# Designing an antibody Fv against a DprA winged helix domain

The target is a DprA winged helix domain-containing protein from Planctomycetia: MSASLWSTNYWPVEVVAEPHDHQPASLQEQVLAFLADGEVLTRVRLRDLLGVKNERLGQALESLEQAGRLRHTPAGWQRVD

The starting Fv, with heavy chain (HC) and light chain (LC) each numbered sequentially: VH: EVQLVESGGGLVQPGGSLRLSCAASGFTSSIHAMSWVRQAPGKGLEWVATIRLRDDSTYYLDSVKGRFTISRDSSKNTLYLQMNSLRAEDTAVYYCAPLSQRGELYWGQGTLVTVSS VL: DIQMTQSPSSLSASVGDRVTITCKASQNVIIRLAWYQQKPGKAPKTLIYLATRLHTGVPSRFSGSGSGTDFTLTISSLQPEDFATYFCLQDDSYPYTFGQGTKVEIK

This is the structural model for those sequences.
């Protein structure tokens, strides 16, 4: 029961593309926001939450890592701060 | 549909103890953390404690540290708040508030704790 | 700790008015800012999360904007059911902190 509550309906509409007619948060800001509060997420999970392509997400993650804002661990990505 | 049912509130004298429970079900999103948020009568909202589901790490409002303990039963999706050494200023409605990985906070209907002699 | 300051503390408005409520964080919270509506005797309801995203089922007259430290909730055409108290919350870092609330009353 509890495992299905955690995973089964995660994929849908929640990852729909951002509104196009205002200045939304940058992809880097969105990555940082999803990793708030000590969250640890894999690249696949971040991609699904954000609804972006692998290459665009990879570039954002690398930029944030190079800036000292993220670290990559075996469990996934997390904020340094 | 999400269902959150708090229980365990009541009237207690200063220095007493209560244990709050929150039964959670119906989540369609992964949950990152579960929190207790309180509201004193006629006042604003105040975060009390959080337990992160990934590693069960806990965080507390300074004024409740050492007196309150947040915990959960991982097998039943039940959140607890053990409140010891209660004071009059702890009087409030206590809400169970899960936070999804998407960043949405959910709210139960609350349970009233009254600390009065 | 991050202080969240809402403005105004209260306001009076008529049905159909455009209402704007602001929330200022004492530190950068990126977009980890949410807005809640609360009616007397009821639990809060989520309106906006991640600064700009509308919670499912919330009418489109509600919108959120901002990032960093300055955030705004806007109600484009106030309806009778919108008379309530509104709170912002930052959940970027512990302790999570709420604004003091804004009461929206009938003029």
């Amino acid at each position: 029961m509890s495992a299905s509550l955690w995973s089964t309906n995660y994929w849908p509409v929640e990852v729909v593309a951002e509104p196009h007619d205002h200045q939304p948060a940058s992809l880097q800001e969105q990555v940082l926001a999803f990793l708030a509060d000590g969250e640890v997420l894999t690249r696949v999970r971040l991609r699904d939450l954000l609804g972006v392509k692998n290459e665009r997400l990879g570039q954002a993650l690398e930029s944030l890592e190079q800036a000292g804002r993220l670290r990559h661990t075996p469990a996934g990505w997390q904020r340094v701060d | 549909e999400v269902q959150l049912v708090e229980s365990g509130g009541g009237l207690v004298q200063p220095g007493g103890s209560l244990r709050l429970s929150c039964a959670a079900s119906g989540f369609t999103s992964s949950i990152h953390a579960m929190s207790w948020v309180r509201q004193a009568p006629g006042k604003g909202l105040e975060w009390v404690a959080t337990i992160r589901l990934r590693d069960d790490s806990t965080y507390y409002l300074d004024s409740v540290k050492g007196r309150f303990t947040i915990s959960r039963d991982s097998s039943k999706n039940t959140l607890y708040l053990q409140m010891n050494s209660l004071r009059a200023e702890d009087t409030a409605v206590y809400y169970c508030a899960p936070l999804s990985q998407r960043g949405e906070l959910y709210w139960g209907q609350g349970t009233l704790v009254t600390v009065s002699s | 700790d991050i202080q969240m300051t809402q403005s105004p503390s209260s306001l009076s408005a008529s049905v159909g008015d455009r209402v704007t409520i602001t929330c200022k964080a004492s530190q950068n919270v990126i977009i980890r800012l949410a807005w809640y509506q609360q009616k007397p005797g009821k639990a809060p309801k989520t309106l906006i999360y991640l600064a700009t995203r509308l919670h499912t089922g919330v009418p489109s007259r509600f919108s959120g904007s901002g990032s960093g430290t300055d955030f705004t909730l806007t109600i484009s055409s106030l309806q009778p059911e919108d008379f309530a108290t509104y709170f912002c919350l930052q959940d970027d870092s512990y302790p999570y902190t709420f604004g003091q609330g804004t009461k929206v009353e009938i003029k």

None of these binders has been made or tested, so every structure and binding effect is a prediction.

## Trial 1: HC Ser55, Ile101 and Gly102

We begin on the HC, with serine in place of Asp55, isoleucine in place of Gln101 and glycine in place of Arg102. Predicted affinity falls.

Gln101, in the third HC loop, hydrogen-bonds to the target's Glu39 and Arg45. Isoleucine cannot, and rests against the target's Leu49 instead. The other two positions make little or no contact. Trading polar bonds for packing may be the cost, though the binder also shifts, loosening HC His32. The starting design remains the running best.

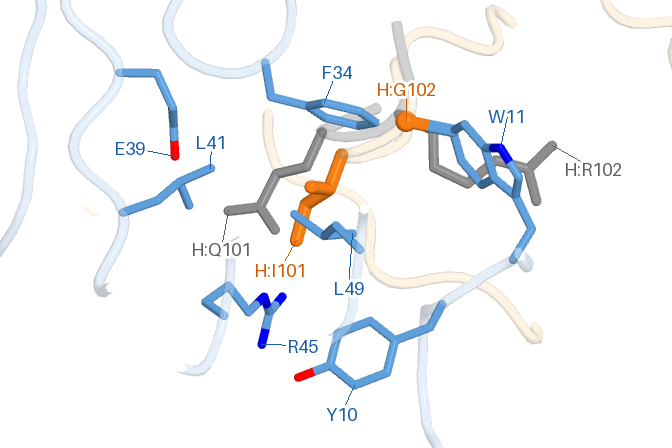
Isoleucine in place of HC Gln101 and glycine in place of HC Arg102 near the target's Phe34, Glu39, Arg45 and Leu49, with old side chains gray, new ones orange and target residues blue. In every panel, a dashed line is a polar contact in that particular model; a bond that most other predictions lack is treated as absent in the text.

## Trial 2: HC Asn30, LC Ser52 and Arg94

Now take asparagine in place of HC Ser30, serine in place of LC Thr52 and arginine in place of LC Tyr94. The modelled interaction gets stronger.

Look at the third LC loop. Tyr94 hydrogen-bonds to the target's Asp37, whereas arginine keeps the packing and offers a salt bridge. That charge pairing plausibly outweighs Ser30's lost hydrogen bond to the target's Arg45. Ser52 only grazes the target. All three swaps go forward as the new running best.

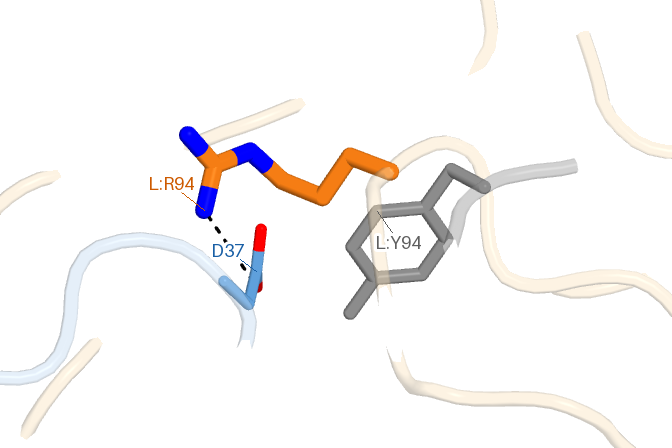
Arginine in place of LC Tyr94, beside the target's Asp37.

## Trial 3: LC Ile53, Gln55 and Tyr94

With isoleucine in place of Arg53, glutamine in place of His55 and tyrosine in place of Arg94, all on the LC, predicted affinity is lower.

Arg53's hydrogen bonds to the target's Gln23 and Gln30 disappear, and position 55 stays out of contact. Tyrosine still lies against the target's Asp37, but that acid loses its salt bridges to both LC Arg94 and HC Arg52, a likely cost. We keep the running best.

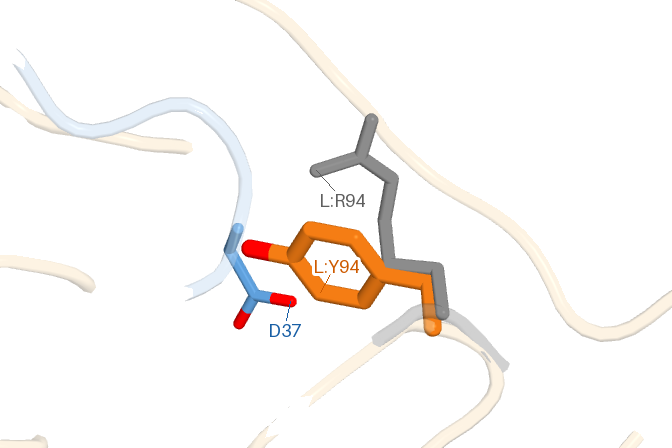
Tyrosine in place of LC Arg94, with the target's Asp37.

## Trial 4: HC Val32, LC Val93 and Lys94

Next come valine in place of HC His32, valine in place of LC Ser93 and lysine in place of LC Arg94. Predicted affinity is about the same.

Lysine preserves both the packing and the salt bridge with the target's Asp37, suggesting that either positive side chain can serve. Val32 gives up a hydrogen bond to the target's Glu39, and Val93 makes no lasting contact. Without a gain, these swaps are left behind.

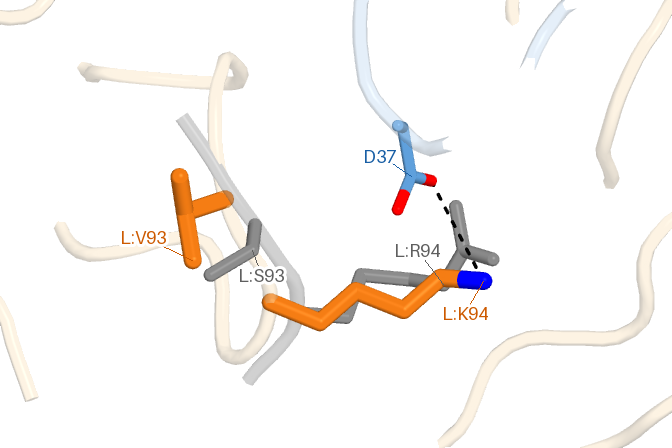
Lysine in place of LC Arg94 and valine in place of LC Ser93, near the target's Asp37.

## Trial 5: HC Thr27 and Tyr29, LC Val96

Threonine in place of HC Phe27, tyrosine in place of HC Ser29 and valine in place of LC Tyr96 are together computed to be unfavorable.

Tyr96 packs and hydrogen-bonds with the target's Asp37, while the short, nonpolar valine does neither. Thr27 stays out of contact. Tyr29 reaches the target's Pro12, and the shifted HC meets its Trp6 and Trp11, but this new packing apparently fails to compensate.

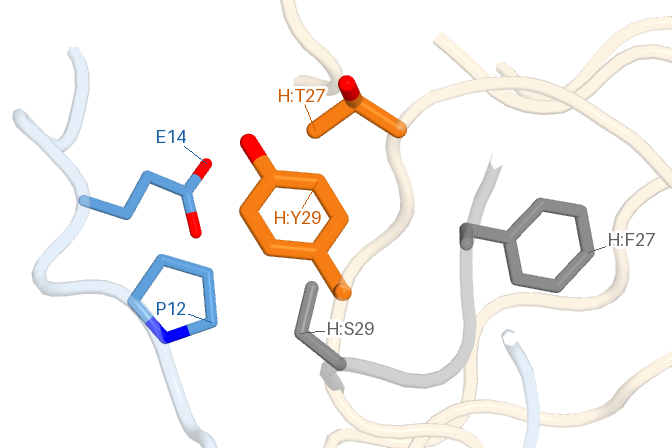
Tyrosine in place of HC Ser29 and threonine in place of HC Phe27 near the target's Pro12 and Glu14, with the old binder laid onto the new pose.

## Trial 6: HC Ile101, LC Thr52 and Tyr94

Here we have isoleucine in place of HC Gln101, threonine in place of LC Ser52 and tyrosine in place of LC Arg94. Predicted affinity falls sharply.

Isoleucine packs broadly, against the target's Phe34, Glu39, Leu41 and Leu49, but forfeits glutamine's hydrogen bonds. Tyr94 gives up the salt bridge to the target's Asp37, and Thr52 has no steady partner. Extra packing seems a poor exchange for these polar contacts.

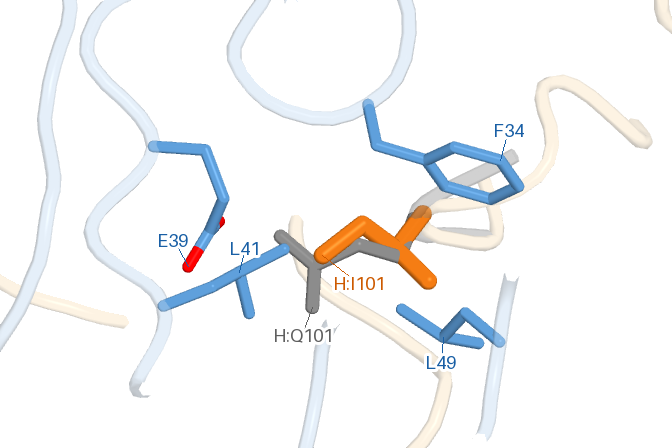
Isoleucine in place of HC Gln101 among the target's Phe34, Glu39, Leu41 and Leu49, with the old binder laid onto the new pose.

## Trial 7: HC Ala52, Ile54 and His101

On the HC, try alanine in place of Arg52, isoleucine in place of Arg54 and histidine in place of Gln101. The modelled interaction gets much weaker.

The variant cannot be placed reliably, so we can only consider what is removed. Arg52, in the second HC loop, forms salt bridges with the target's Asp37 and Glu39, and Gln101 also bonds to Glu39. Arg54 is marginal. Disturbing several partners of this acidic loop at once may be too much.

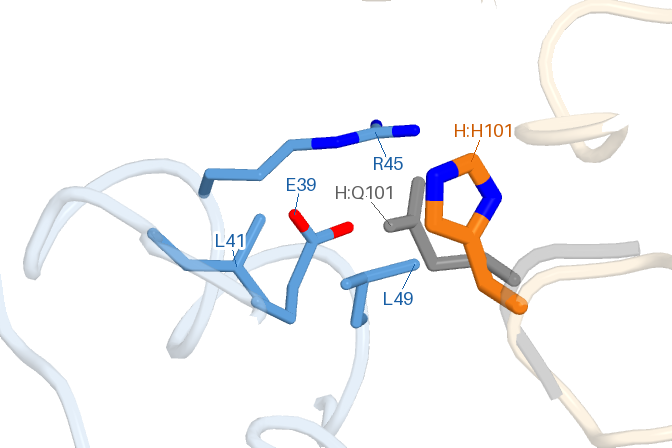
Histidine in place of HC Gln101 near the target's Glu39, Leu41, Arg45 and Leu49, with the variant laid onto the earlier pose.

## Trial 8: HC Ser52, LC Tyr32 and Phe96

Predicted affinity is far lower with serine in place of HC Arg52, tyrosine in place of LC Arg32 and phenylalanine in place of LC Tyr96.

Again the placement is uncertain. In the running best, Arg32 lies along the target's Ala33 and Ala36 and hydrogen-bonds to Ala33's backbone, which a rigid ring may not reproduce. The other swaps strip a charge and a hydroxyl from beside the target's Asp37. We cannot apportion the loss.

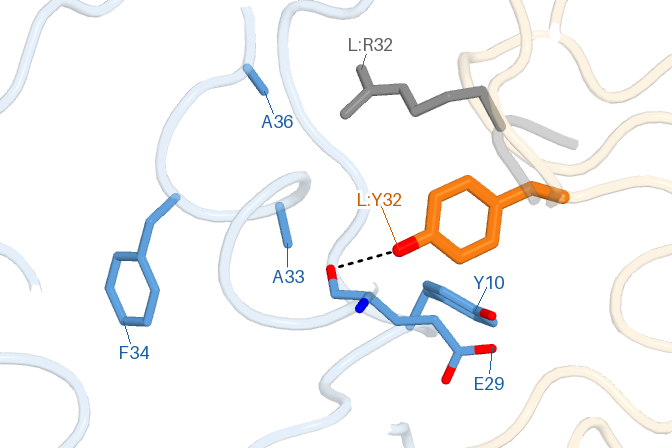
Tyrosine in place of LC Arg32, near the target's Ala33, Phe34 and Ala36.

## Trial 9: HC Asn26 and Asn52, LC Ser56

Consider asparagine in place of HC Gly26, asparagine in place of HC Arg52 and serine in place of LC Thr56. Predicted affinity hardly moves.

Asn52 merely brushes the target's Asp37 and Gly38, so arginine's salt bridges appear dispensable here. HC Arg54 gains a hydrogen bond to that glycine's backbone, perhaps compensating. The other swapped positions contribute little contact before or after, and the running best stays.

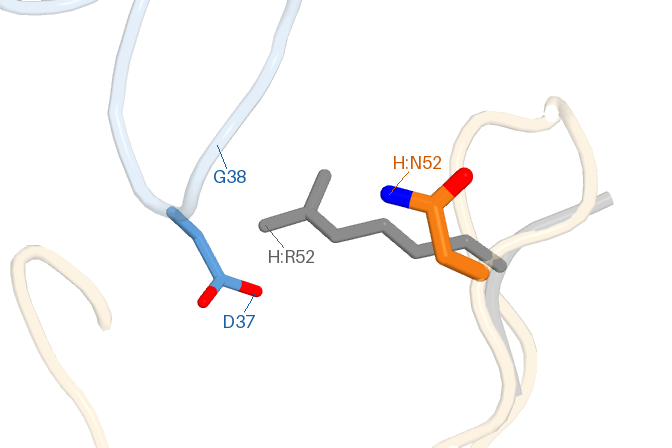
Asparagine in place of HC Arg52 near the target's Asp37 and Gly38, with the old binder laid onto the new pose.

## Trial 10: HC Ala29, LC Phe32 and His94

Alanine in place of HC Ser29, phenylalanine in place of LC Arg32 and histidine in place of LC Arg94 are computed to be strongly unfavorable.

No dependable binding geometry emerges. Ser29 has no steady contact to lose, so suspicion falls on the arginines. Phenylalanine's side chain cannot hydrogen-bond to the target's Ala33 backbone, and histidine, usually neutral, is a doubtful salt-bridge partner for its Asp37.

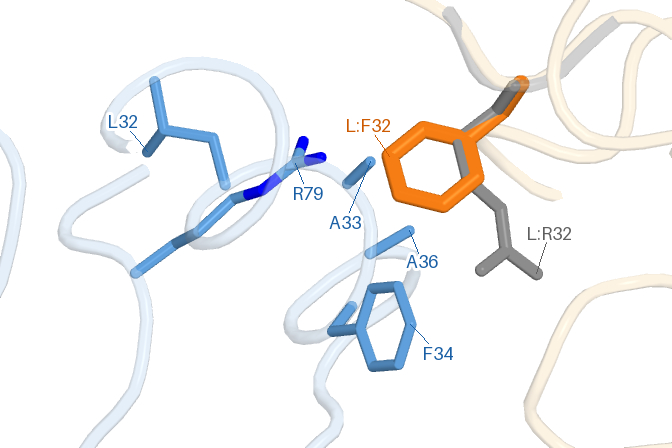
Phenylalanine in place of LC Arg32 near the target's Ala33 and Ala36, with the variant laid onto the earlier pose.

## Trial 11: LC Lys53, Tyr92 and Tyr94

The LC now takes lysine in place of Arg53, tyrosine in place of Asp92 and tyrosine in place of Arg94. Predicted affinity falls a long way.

Notice the complementary charges in the running best: Asp92 pairs with the target's Arg79, and Arg94 with its Asp37. The tyrosines erase both, while Lys53 changes the partner of the target's Gln23 and Gln30. Charge loss is a reasonable explanation, but there is no trustworthy pose to inspect.

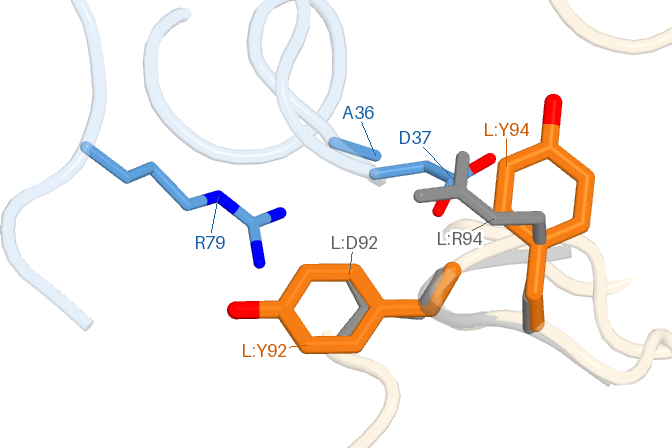
Tyrosines in place of LC Asp92 and Arg94 near the target's Ala36, Asp37 and Arg79, with the variant laid onto the earlier pose.

## Trial 12: HC Gly29, LC Leu31 and Ser55

With glycine in place of HC Ser29, leucine in place of LC Ile31 and serine in place of LC His55, the modelled interaction is essentially unchanged.

Leucine keeps isoleucine's packing on the target's Ala25, Gln30 and Ala33, and reaches its Glu29 too. This surface seems to accept either aliphatic shape. The other two positions stay off the target, and nothing is carried forward.

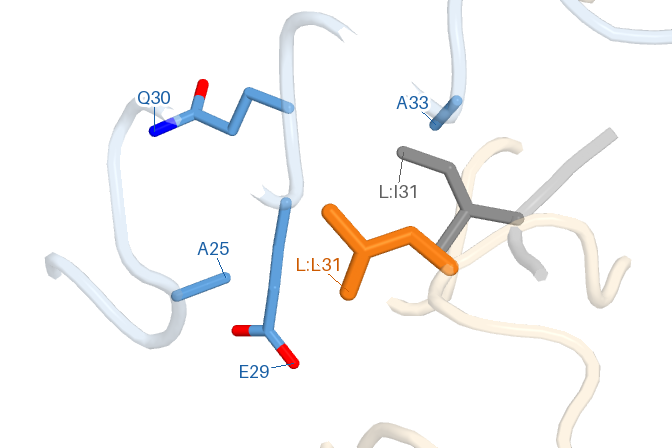
Leucine in place of LC Ile31, against the target's Ala25, Glu29, Gln30 and Ala33.

## Trial 13: HC His27 and Gly29, LC Lys30

We turn to histidine in place of HC Phe27, glycine in place of HC Ser29 and lysine in place of LC Ile30. The modelled interaction gets weaker.

Ile30, in the first LC loop, sits against Glu29 and Leu32 of a target helix. Lysine loses that packing and brings a positive charge near the target's Arg69 and Arg79. Repulsion probably contributes, and neither HC position touches the target steadily.

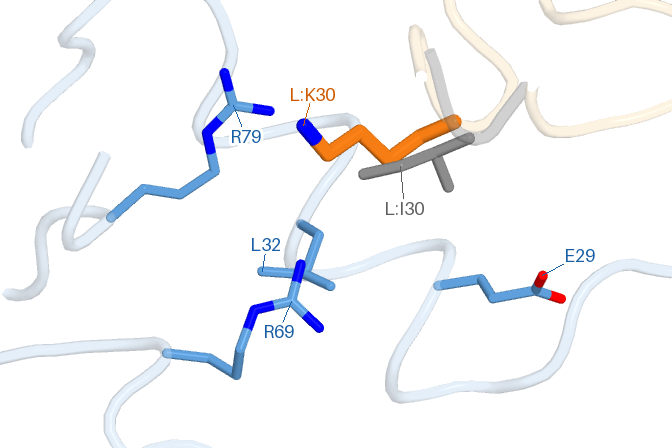
Lysine in place of LC Ile30, with the target's Glu29, Leu32, Arg69 and Arg79.

## Trial 14: HC Arg26, Asp52 and Phe106

Back on the HC, we have arginine in place of Gly26, aspartate in place of Arg52 and phenylalanine in place of Tyr106. Predicted affinity is much lower.

None of the new residues makes steady contact, and HC His32 loses its hydrogen bond to the target's Glu39. Neutral asparagine was tolerated at position 52, so the likelier problem is introducing a negative charge where the binder faces the target's Asp37 and Glu39.

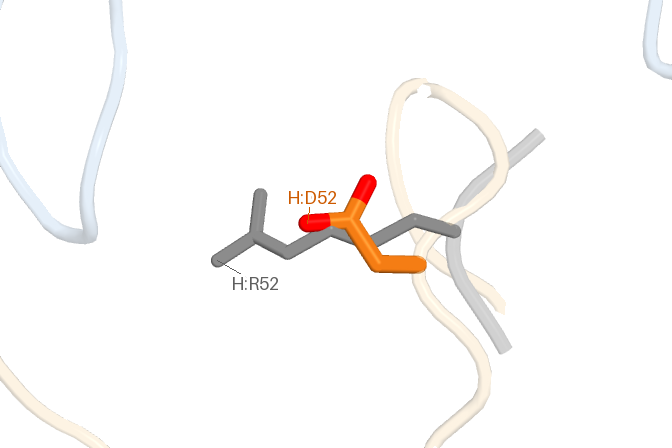
Aspartate in place of HC Arg52, with the old binder laid onto the new pose and no target residue close enough to draw.

## Trial 15: HC Asp29, LC Lys53 and Asn93

Aspartate in place of HC Ser29, lysine in place of LC Arg53 and asparagine in place of LC Ser93 leave predicted affinity roughly level.

Lysine drops the hydrogen bonds to the target's Gln23 and Gln30 at no evident cost. That points toward other swaps to explain the earlier losses involving position 53. Asp29 makes no steady contact, and Asn93, like serine, only skims the target's Asp37. The running best holds.

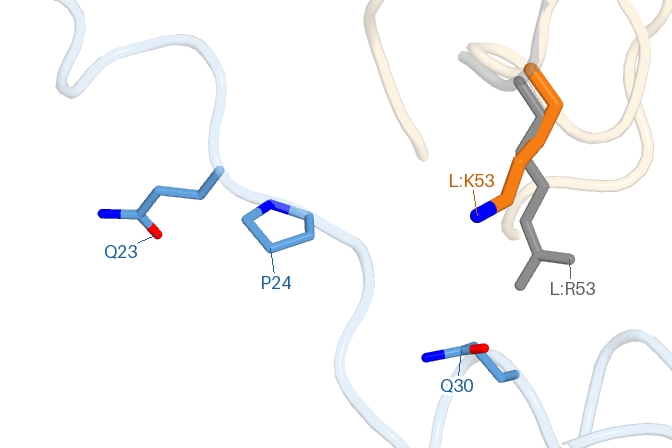
Lysine in place of LC Arg53, near the target's Gln23, Pro24 and Gln30.

## Trial 16: HC Phe29 and Ser54, LC Tyr93

Now take phenylalanine in place of HC Ser29, serine in place of HC Arg54 and tyrosine in place of LC Ser93. Predicted affinity rises.

Tyrosine packs against the target's Asp37, which serine scarcely reaches, and HC His32 settles against the target's Glu39. Ser54 surrenders only a glancing touch on its Val40, and Phe29 has no steady partner. Closer packing around the acidic loop may explain the gain, though no swap is isolated. All three join the running best.

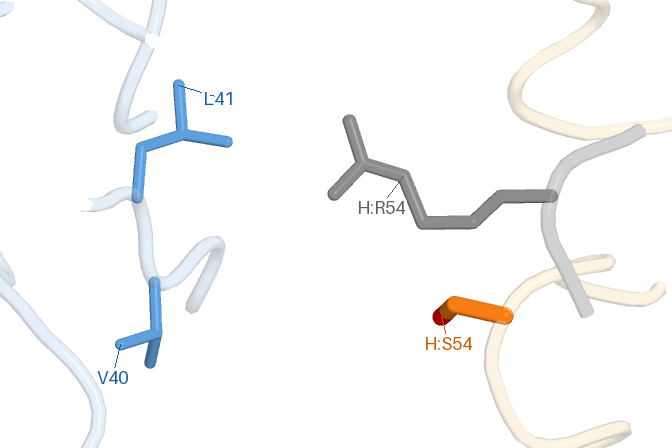
Serine in place of HC Arg54, near the target's Val40 and Leu41.

## Trial 17: LC Tyr92, Ser93 and Tyr94

Within the third LC loop, we put tyrosine in place of Asp92, serine in place of Tyr93 and tyrosine in place of Arg94. Predicted affinity falls steeply.

The variant has no reliable placement. The swaps remove the charges that pair with the target's Arg79 and Asp37, along with the ring just added beside Asp37. This echoes trial 11 and suggests that the loop's charge pattern matters.

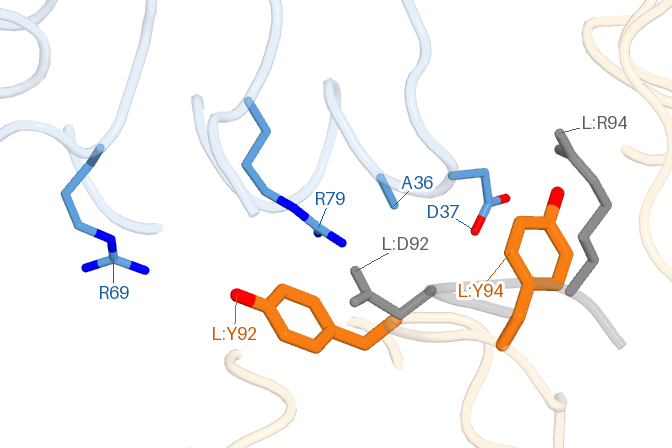
Tyrosines in place of LC Asp92 and Arg94, near the target's Ala36, Asp37, Arg69 and Arg79.

## What this target wants

The overall best comes from trial 16, carrying HC Phe29, Asn30 and Ser54 with LC Ser52, Tyr93 and Arg94. Its predicted affinity is far higher than the starting design's, with moderate confidence in the interface.

Its sequence is: VH: EVQLVESGGGLVQPGGSLRLSCAASGFTFNIHAMSWVRQAPGKGLEWVATIRLSDDSTYYLDSVKGRFTISRDSSKNTLYLQMNSLRAEDTAVYYCAPLSQRGELYWGQGTLVTVSS VL: DIQMTQSPSSLSASVGDRVTITCKASQNVIIRLAWYQQKPGKAPKTLIYLASRLHTGVPSRFSGSGSGTDFTLTISSLQPEDFATYFCLQDDYRPYTFGQGTKVEIK

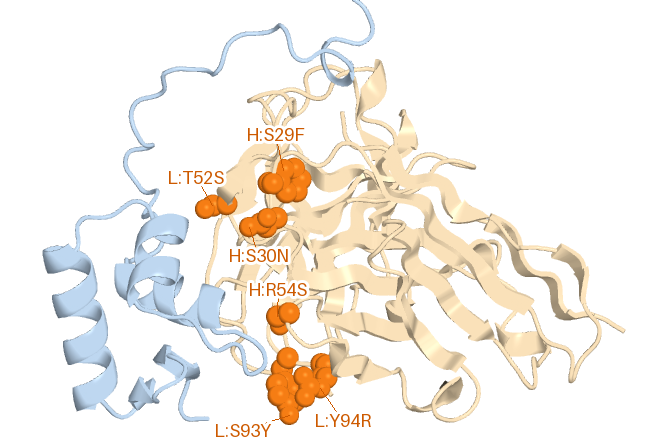
The final complex, with the target pale blue, the binder pale orange and side chains that differ from the start as orange spheres.

The predictions favor surrounding the target's Asp37, with a positive side chain at LC 94, a hydrogen-bonding tyrosine at LC 96 and probably aromatic packing from LC 93. HC Arg52 adds a salt bridge, although asparagine can be tolerated there. They also favor an acid at LC 92 facing the target's Arg79, and glutamine at HC 101 bonding to its Arg45.

Along the target's helix, they favor aliphatic side chains at LC 30 and 31 and arginine at LC 32 reaching the Ala33 backbone. LC Leu50 covers the target's Phe34 but was never varied.

Since the swaps always come in groups, the cautions are inferences too. The predictions argue against an acid at HC 52, a positive charge at LC 30, aromatic rings at LC 32, 92 or 94, and giving up the hydrogen bonds of HC Gln101 for hydrophobic packing.